# Substitutions in a nanobody against a bacterial methyltransferase

The target is a bacterial methyltransferase, possibly a single domain of it: MGSDSLYQAIWAVVATVPPGWVTTYGEVARRLERCGSRQVGYALSALEAGSDIPWHRVVNRLGEISPRSQGDDHHQRERLEEEGVLFDGRGRIDLERYRWELGWESGRGERR

The starting nanobody, numbered sequentially like the target: EVQLVESGGGLVQAGGSLRLSCVASGIGPNLNVAAWYRQPPGNERDWVATIVGGYEFYADSVKGRFTVSRDNAKNTLYLQMNSLEPEDTATYYCWDERNKIWGQGTLVTVSS

Computed backbone of the complex, before any changes:
Amino acid sequence: MGSDSLYQAIWAVVATVPPGWVTTYGEVARRLERCGSRQVGYALSALEAGSDIPWHRVVNRLGEISPRSQGDDHHQRERLEEEGVLFDGRGRIDLERYRWELGWESGRGERR
Amino acid sequence: EVQLVESGGGLVQAGGSLRLSCVASGIGPNLNVAAWYRQPPGNERDWVATIVGGYEFYADSVKGRFTVSRDNAKNTLYLQMNSLEPEDTATYYCWDERNKIWGQGTLVTVSS
Repeated sequence: MGSDSLYQAIWAVVATVPPGWVTTYGEVARRLERCGSRQVGYALSALEAGSDIPWHRVVNRLGEISPRSQGDDHHQRERLEEEGVLFDGRGRIDLERYRWELGWESGRGERR
Repeated sequence: EVQLVESGGGLVQAGGSLRLSCVASGIGPNLNVAAWYRQPPGNERDWVATIVGGYEFYADSVKGRFTVSRDNAKNTLYLQMNSLEPEDTATYYCWDERNKIWGQGTLVTVSS
């Protein structure tokens, strides 16, 4: 598969994450079983401004958003907060509370 | 301003079928990344299915029984529900990611 096919698959998986929930780069990569976390990051960086793909719901394994999302484009935190996601005093999201299990075919969904 | 209106809910016996519709009205892109959720009585809203860019994703609990689809010409999202079970009883909502809006919901009651 070419890079564009992989990016489209990554975007489609990310699109399943509901408002008020997050996933991680690693979880998206594991769902696809054909890419690593870095490739997920590249695919999300390739989205055009105004994309309908909810890239803001993807965070790192510690529940942190990118430092670059804090600059002029600090919308990731704001978008998550508008959806009801809380950040602690260290700027982290409690993944036990907010992590969406990618619960199709693999059966990895867990209720909180 | 975009509005979503679900319809097609009702009372049905176990084993039966229903087709839900979600019609989007208003100017601008809508339902490009779109999903169905359901809220069982007294419970949280659960993800059911997502459609994006030719991909369809389903919660494990509805796979093989439910089908999501979209008619671009009618600006309508559908959920075909077959082999209904009492645990499918819920208010069903559609979600439009771009406009960050929910429909008002349509009640499905599955009797044994």

Every structure and effect described here is a computational prediction, judged at the binding interface, and none has been measured.

## 1. F57L

In the starting design, our initial incumbent, CDR2 residue F57 rests against target A12, T16 and W104. Replacing it with leucine is predicted to be beneficial, and this candidate becomes the incumbent.

L57 keeps A12 and trades the other partners for target V13. Binder Y37 gains a hydrogen bond to the target's T16 backbone, while binder N32 loses one to target D52. A branched aliphatic side chain probably fits the small nonpolar helix residues better than a flat ring does.

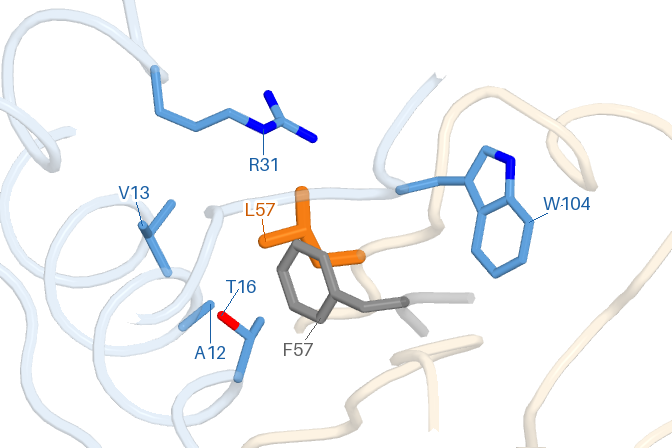
F57L beside target A12, V13, T16 and W104, with the old side chain gray, the new one orange and target residues blue. In every panel, a dashed line is a polar contact in that particular model; some don't hold up in repeat predictions, and the text doesn't count them.

## 2. R98K

R98, in CDR3, lies against target D52. With lysine here, the modelled interface is essentially unchanged, and the incumbent stays.

K98 makes the same contact. Both residues are long and positively charged, which suits a neighboring aspartate, so arginine's guanidinium group seems dispensable.

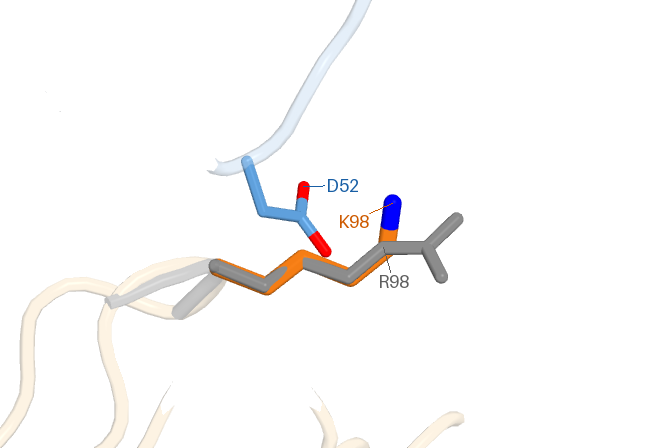
R98K next to target D52.

## 3. Y55D

The CDR2 tyrosine Y55 covers target A9 and A12. The predicted effect of an aspartate is negative, and arginine at 98 and tyrosine at 55 both remain.

D55 only grazes target Q8. Binder N32 recovers its hydrogen bond to target D52, but that evidently does not compensate. A short, charged side chain is probably a poor cover for alanine methyl groups.

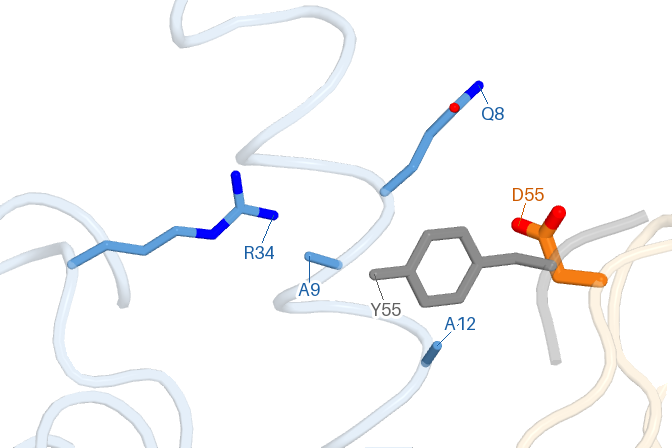
Y55D with target Q8, A9, A12 and R34.

## 4. R98L

This candidate puts leucine in place of the binder arginine that contacts target D52. The result is a large predicted loss.

The nanobody cannot be placed reliably, so there are no new contacts to interpret. Since lysine is tolerated and leucine is not, the position likely needs positive charge, long reach or both.

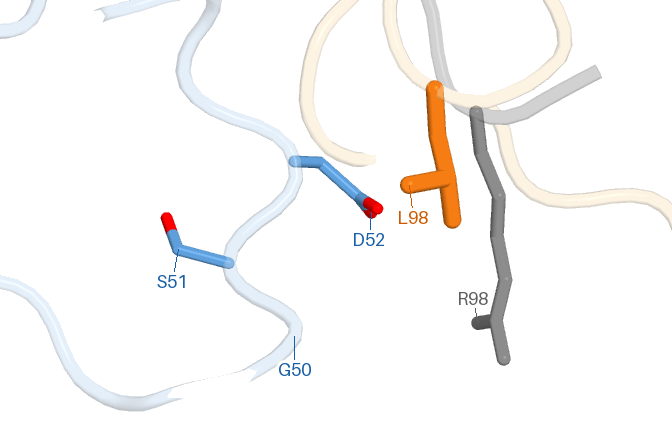
R98L laid onto the incumbent's pose, near target G50, S51 and D52.

## 5. E97G

CDR3 residue E97 touches target P54 and forms a salt bridge with target R57, although it also sits near the like-charged target E83. Glycine is predicted to destabilize the complex severely.

Again, no trustworthy binding arrangement emerges. Glycine removes the charge and the packing surface while loosening the backbone, and this candidate alone cannot tell us which matters most.

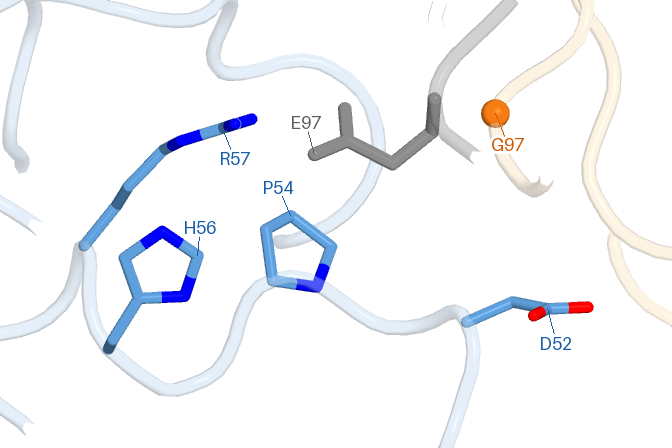
E97G with target D52, P54, H56 and R57.

## 6. Y55V

Valine now replaces the binder tyrosine lying over target A9 and A12. The substitution is predicted to be neutral, so the incumbent keeps its tyrosine.

V55 gives up A9 but holds A12, and binder N32 regains its hydrogen bond to target D52. The contrast with aspartate suggests that nonpolar contact with A12 matters more than an aromatic ring.

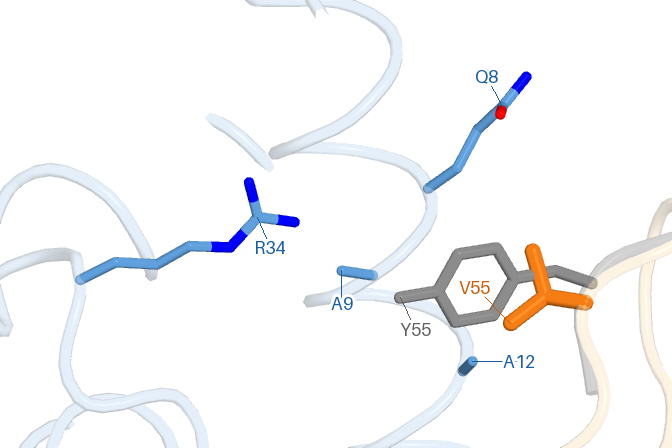
Y55V with target Q8, A9, A12 and R34.

## 7. T50L

In the incumbent, T50 of CDR2 sits against target A15. When it becomes leucine, the modelled interface deteriorates sharply.

L50 reaches target A12 and T16 as well as A15, and binder Y55 picks up target Q8, but binder V52 loses A12. The larger side chain may crowd its neighbor off the helix. Touching more of the target need not mean fitting it better.

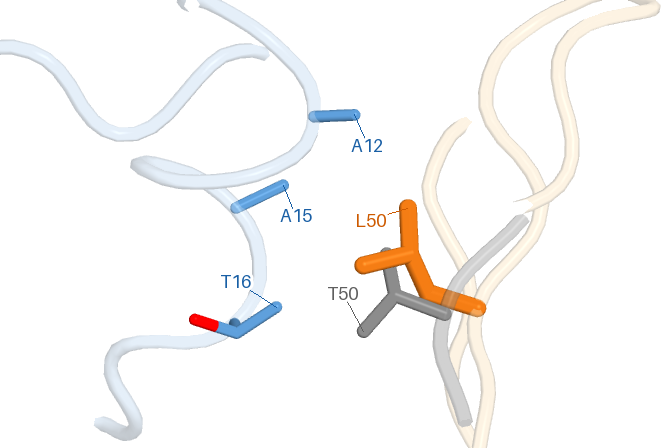
T50L against target A12, A15 and T16.

## 8. L57A

Binder L57, in contact with target A12 and V13, is shortened to alanine. The predicted effect is strongly negative, and leucine is retained.

A57 merely brushes target T16, and binder Y55 loses target A9. The benefit of F57L is therefore unlikely to come from shrinkage alone: the position appears to need enough nonpolar bulk to reach the helix.

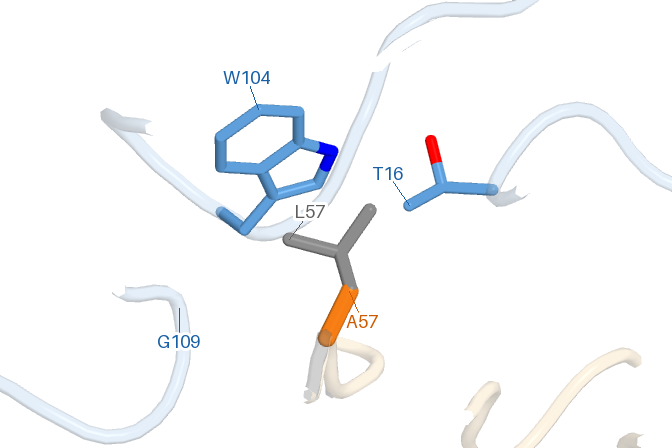
L57A, with the old binder laid onto the new pose, near target T16, W104 and G109.

## 9. Y55S

Here serine takes the place of binder Y55, which meets target A9 and A12. This brings a predicted loss.

S55 makes only glancing contact with target Q8 and A12. Elsewhere, binder L57 reaches target W104, and binder D60 forms a backbone-to-backbone hydrogen bond with that tryptophan. These additions apparently cannot make up for leaving the alanines poorly covered.

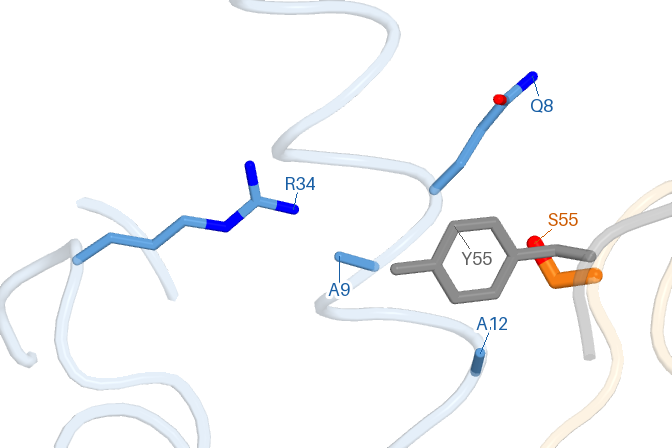
Y55S with target Q8, A9, A12 and R34.

## 10. G54D

G54, in CDR2, has no persistent contact with the target. Aspartate here is predicted to stabilize the complex, and the candidate, carrying F57L + G54D, becomes the incumbent.

D54 makes no lasting contact either. Its neighbor Y55 adds target Q8, while binder W47 loses target G103. The contacts do not clearly explain the gain, though an effect on loop shape or longer-range electrostatics is possible.

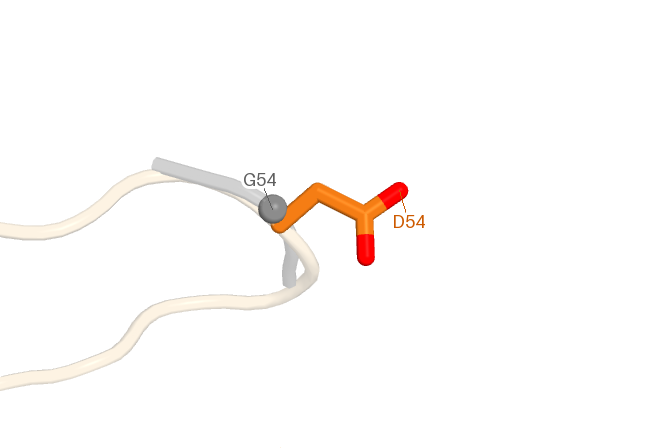
G54D, with no target residue close enough to be drawn.

## 11. E97Q

Binder E97, which touches target P54 and pairs with target R57, is changed to its neutral amide. This is predicted to be highly deleterious.

Q97 still meets P54 and hydrogen-bonds to R57, but the salt bridge is gone. Because size and packing are nearly preserved, this comparison points to the negative charge as the key feature, consistent with the glycine result. Its attraction to R57 seems to outweigh any repulsion from target E83.

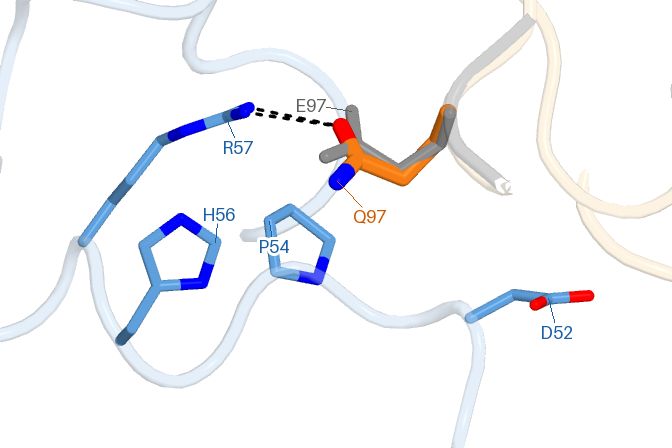
E97Q with target D52, P54, H56 and R57.

## 12. N30D

In the incumbent, CDR1 residue N30 hydrogen-bonds to target D52. Aspartate yields neither a predicted gain nor a loss, and is not carried forward.

D30 loses the hydrogen bond and puts a negative charge near D52. We might expect a penalty, and the contacts do not explain its absence. The interface may simply depend little on this position.

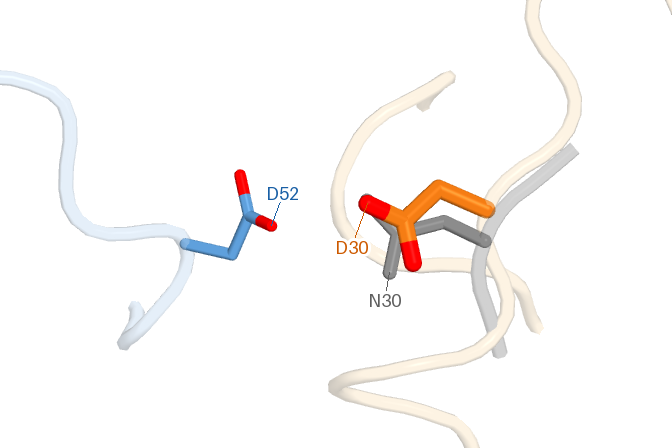
N30D next to target D52.

## 13. Y55P

Binder Y55 now spans target Q8, A9 and A12. With proline in its place, the modelled interface deteriorates greatly.

P55 hardly reaches Q8 and A12, and binder V52 loses target A12 and I53. Proline is nonpolar like valine, but it restricts the backbone and lacks an amide hydrogen. It probably distorts CDR2, spreading the damage beyond its own position.

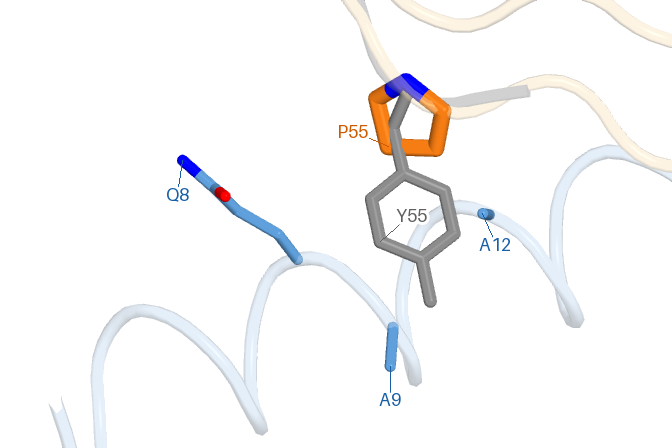
Y55P with target Q8, A9 and A12.

## 14. T50I

Binder T50, resting on target A15, becomes isoleucine, which shares threonine's beta branching. A large predicted loss follows.

I50 contacts target A15 and T16, and binder D46 gains target W100. Keeping the branch evidently does not suffice. As with leucine, the cause could be added bulk, the missing hydroxyl or both.

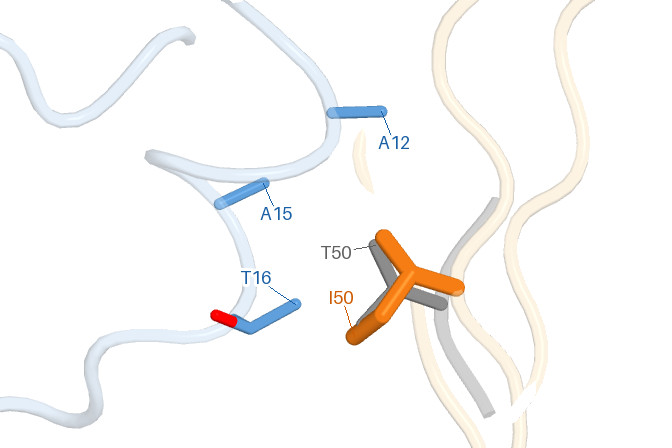
T50I against target A12, A15 and T16.

## 15. A59G

A59, in CDR2, only skims target S106. Glycine is predicted to be neutral, leaving the incumbent in place.

G59 has no consistent target contact, and binder Y37 gains target W100. The alanine methyl group probably contributes little at this edge of the interface.

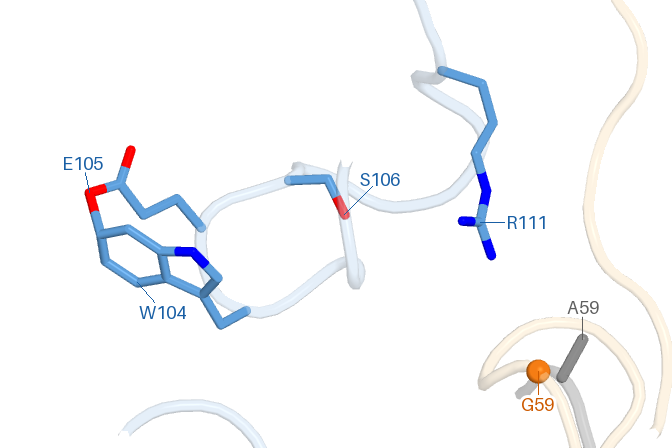
A59G near target W104, E105, S106 and R111.

## 16. T50H

Histidine replaces the binder threonine beside target A15. It is predicted to destabilize the complex substantially.

H50 touches target A15 and T16 and hydrogen-bonds to the A15 backbone. However, binder V52 loses target I53, and binder L57 loses target V13. Leucine, isoleucine and histidine differ in polarity but are all larger than threonine, so limited space is the simplest shared explanation.

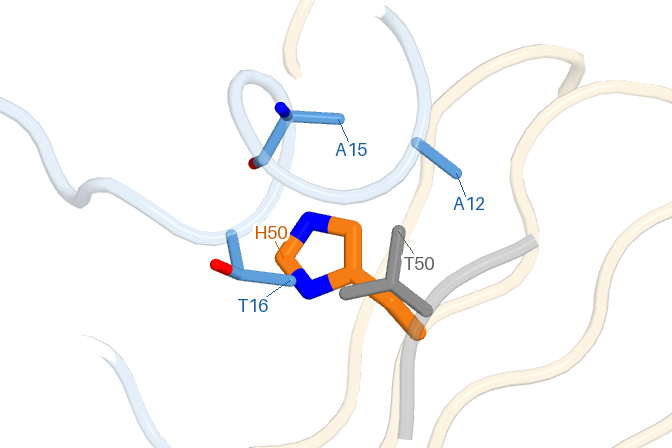
T50H against target A12, A15 and T16.

## 17. Y55G

This candidate removes the side chain of binder Y55, which lies along target Q8, A9 and A12. The predicted effect is strongly negative.

G55 keeps no stable contact with the target, and a new contact between binder Y37 and target W100 does not offset this. The helix surface is left uncovered, and the loop may also become too flexible.

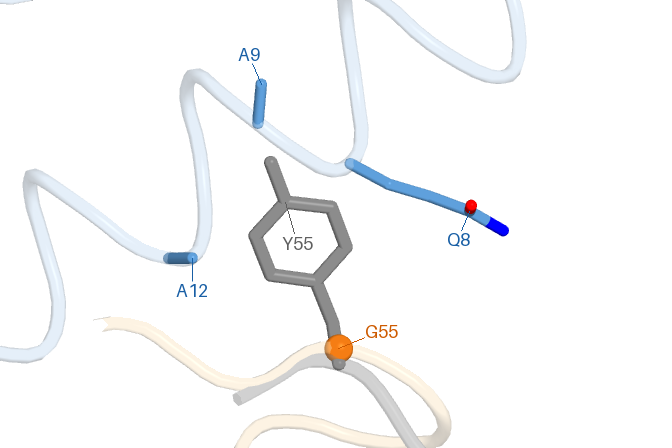
Y55G with target Q8, A9 and A12.

## The resulting design

The best design overall is candidate 10, carrying F57L + G54D: EVQLVESGGGLVQAGGSLRLSCVASGIGPNLNVAAWYRQPPGNERDWVATIVGDYELYADSVKGRFTVSRDNAKNTLYLQMNSLEPEDTATYYCWDERNKIWGQGTLVTVSS

It shows a large predicted gain over the starting nanobody, and its interface is modelled with confidence.

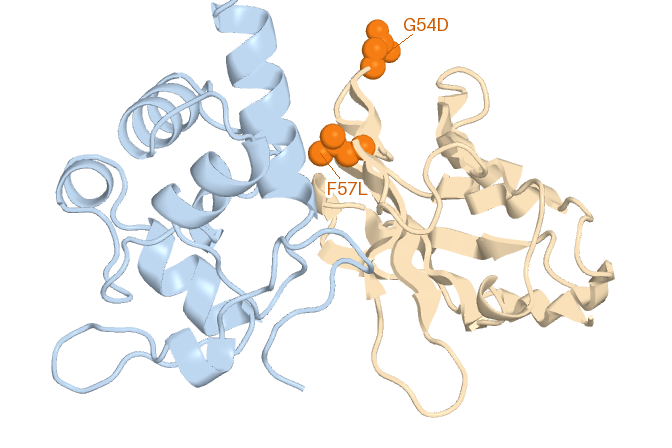
The whole final complex, with the target pale blue, the binder pale orange and the side chains that differ from the start as orange spheres.

## What this target wants from a binder

The predictions favor closely fitted, largely nonpolar CDR2 side chains along the target helix from Q8 to T16. At binder position 57, leucine against target A12 and V13 does better than phenylalanine and much better than alanine. Position 55 needs to cover target A12, which tyrosine or valine can do. Position 50 favors the small threonine beside target A15. Aspartate is preferred to glycine at binder position 54, for reasons that remain unclear.

In CDR3, the predictions favor complementary charges: glutamate at 97 facing target R57, and arginine or lysine at 98 facing target D52, with which R98 forms a salt bridge in the final model. Binder positions 30 and 59 tolerate the substitutions tried.

Other contacts are present but untested. Binder Y37, W95 and W102 meet the target's P18 and P19, binder W47 lies against target T16 and W104, and binder K100 pairs with target E83.

The changes to avoid in the binder, according to these predictions, are neutralizing 97 or 98, enlarging 50, cutting 57 down to alanine, and placing a short polar residue, glycine or proline at 55.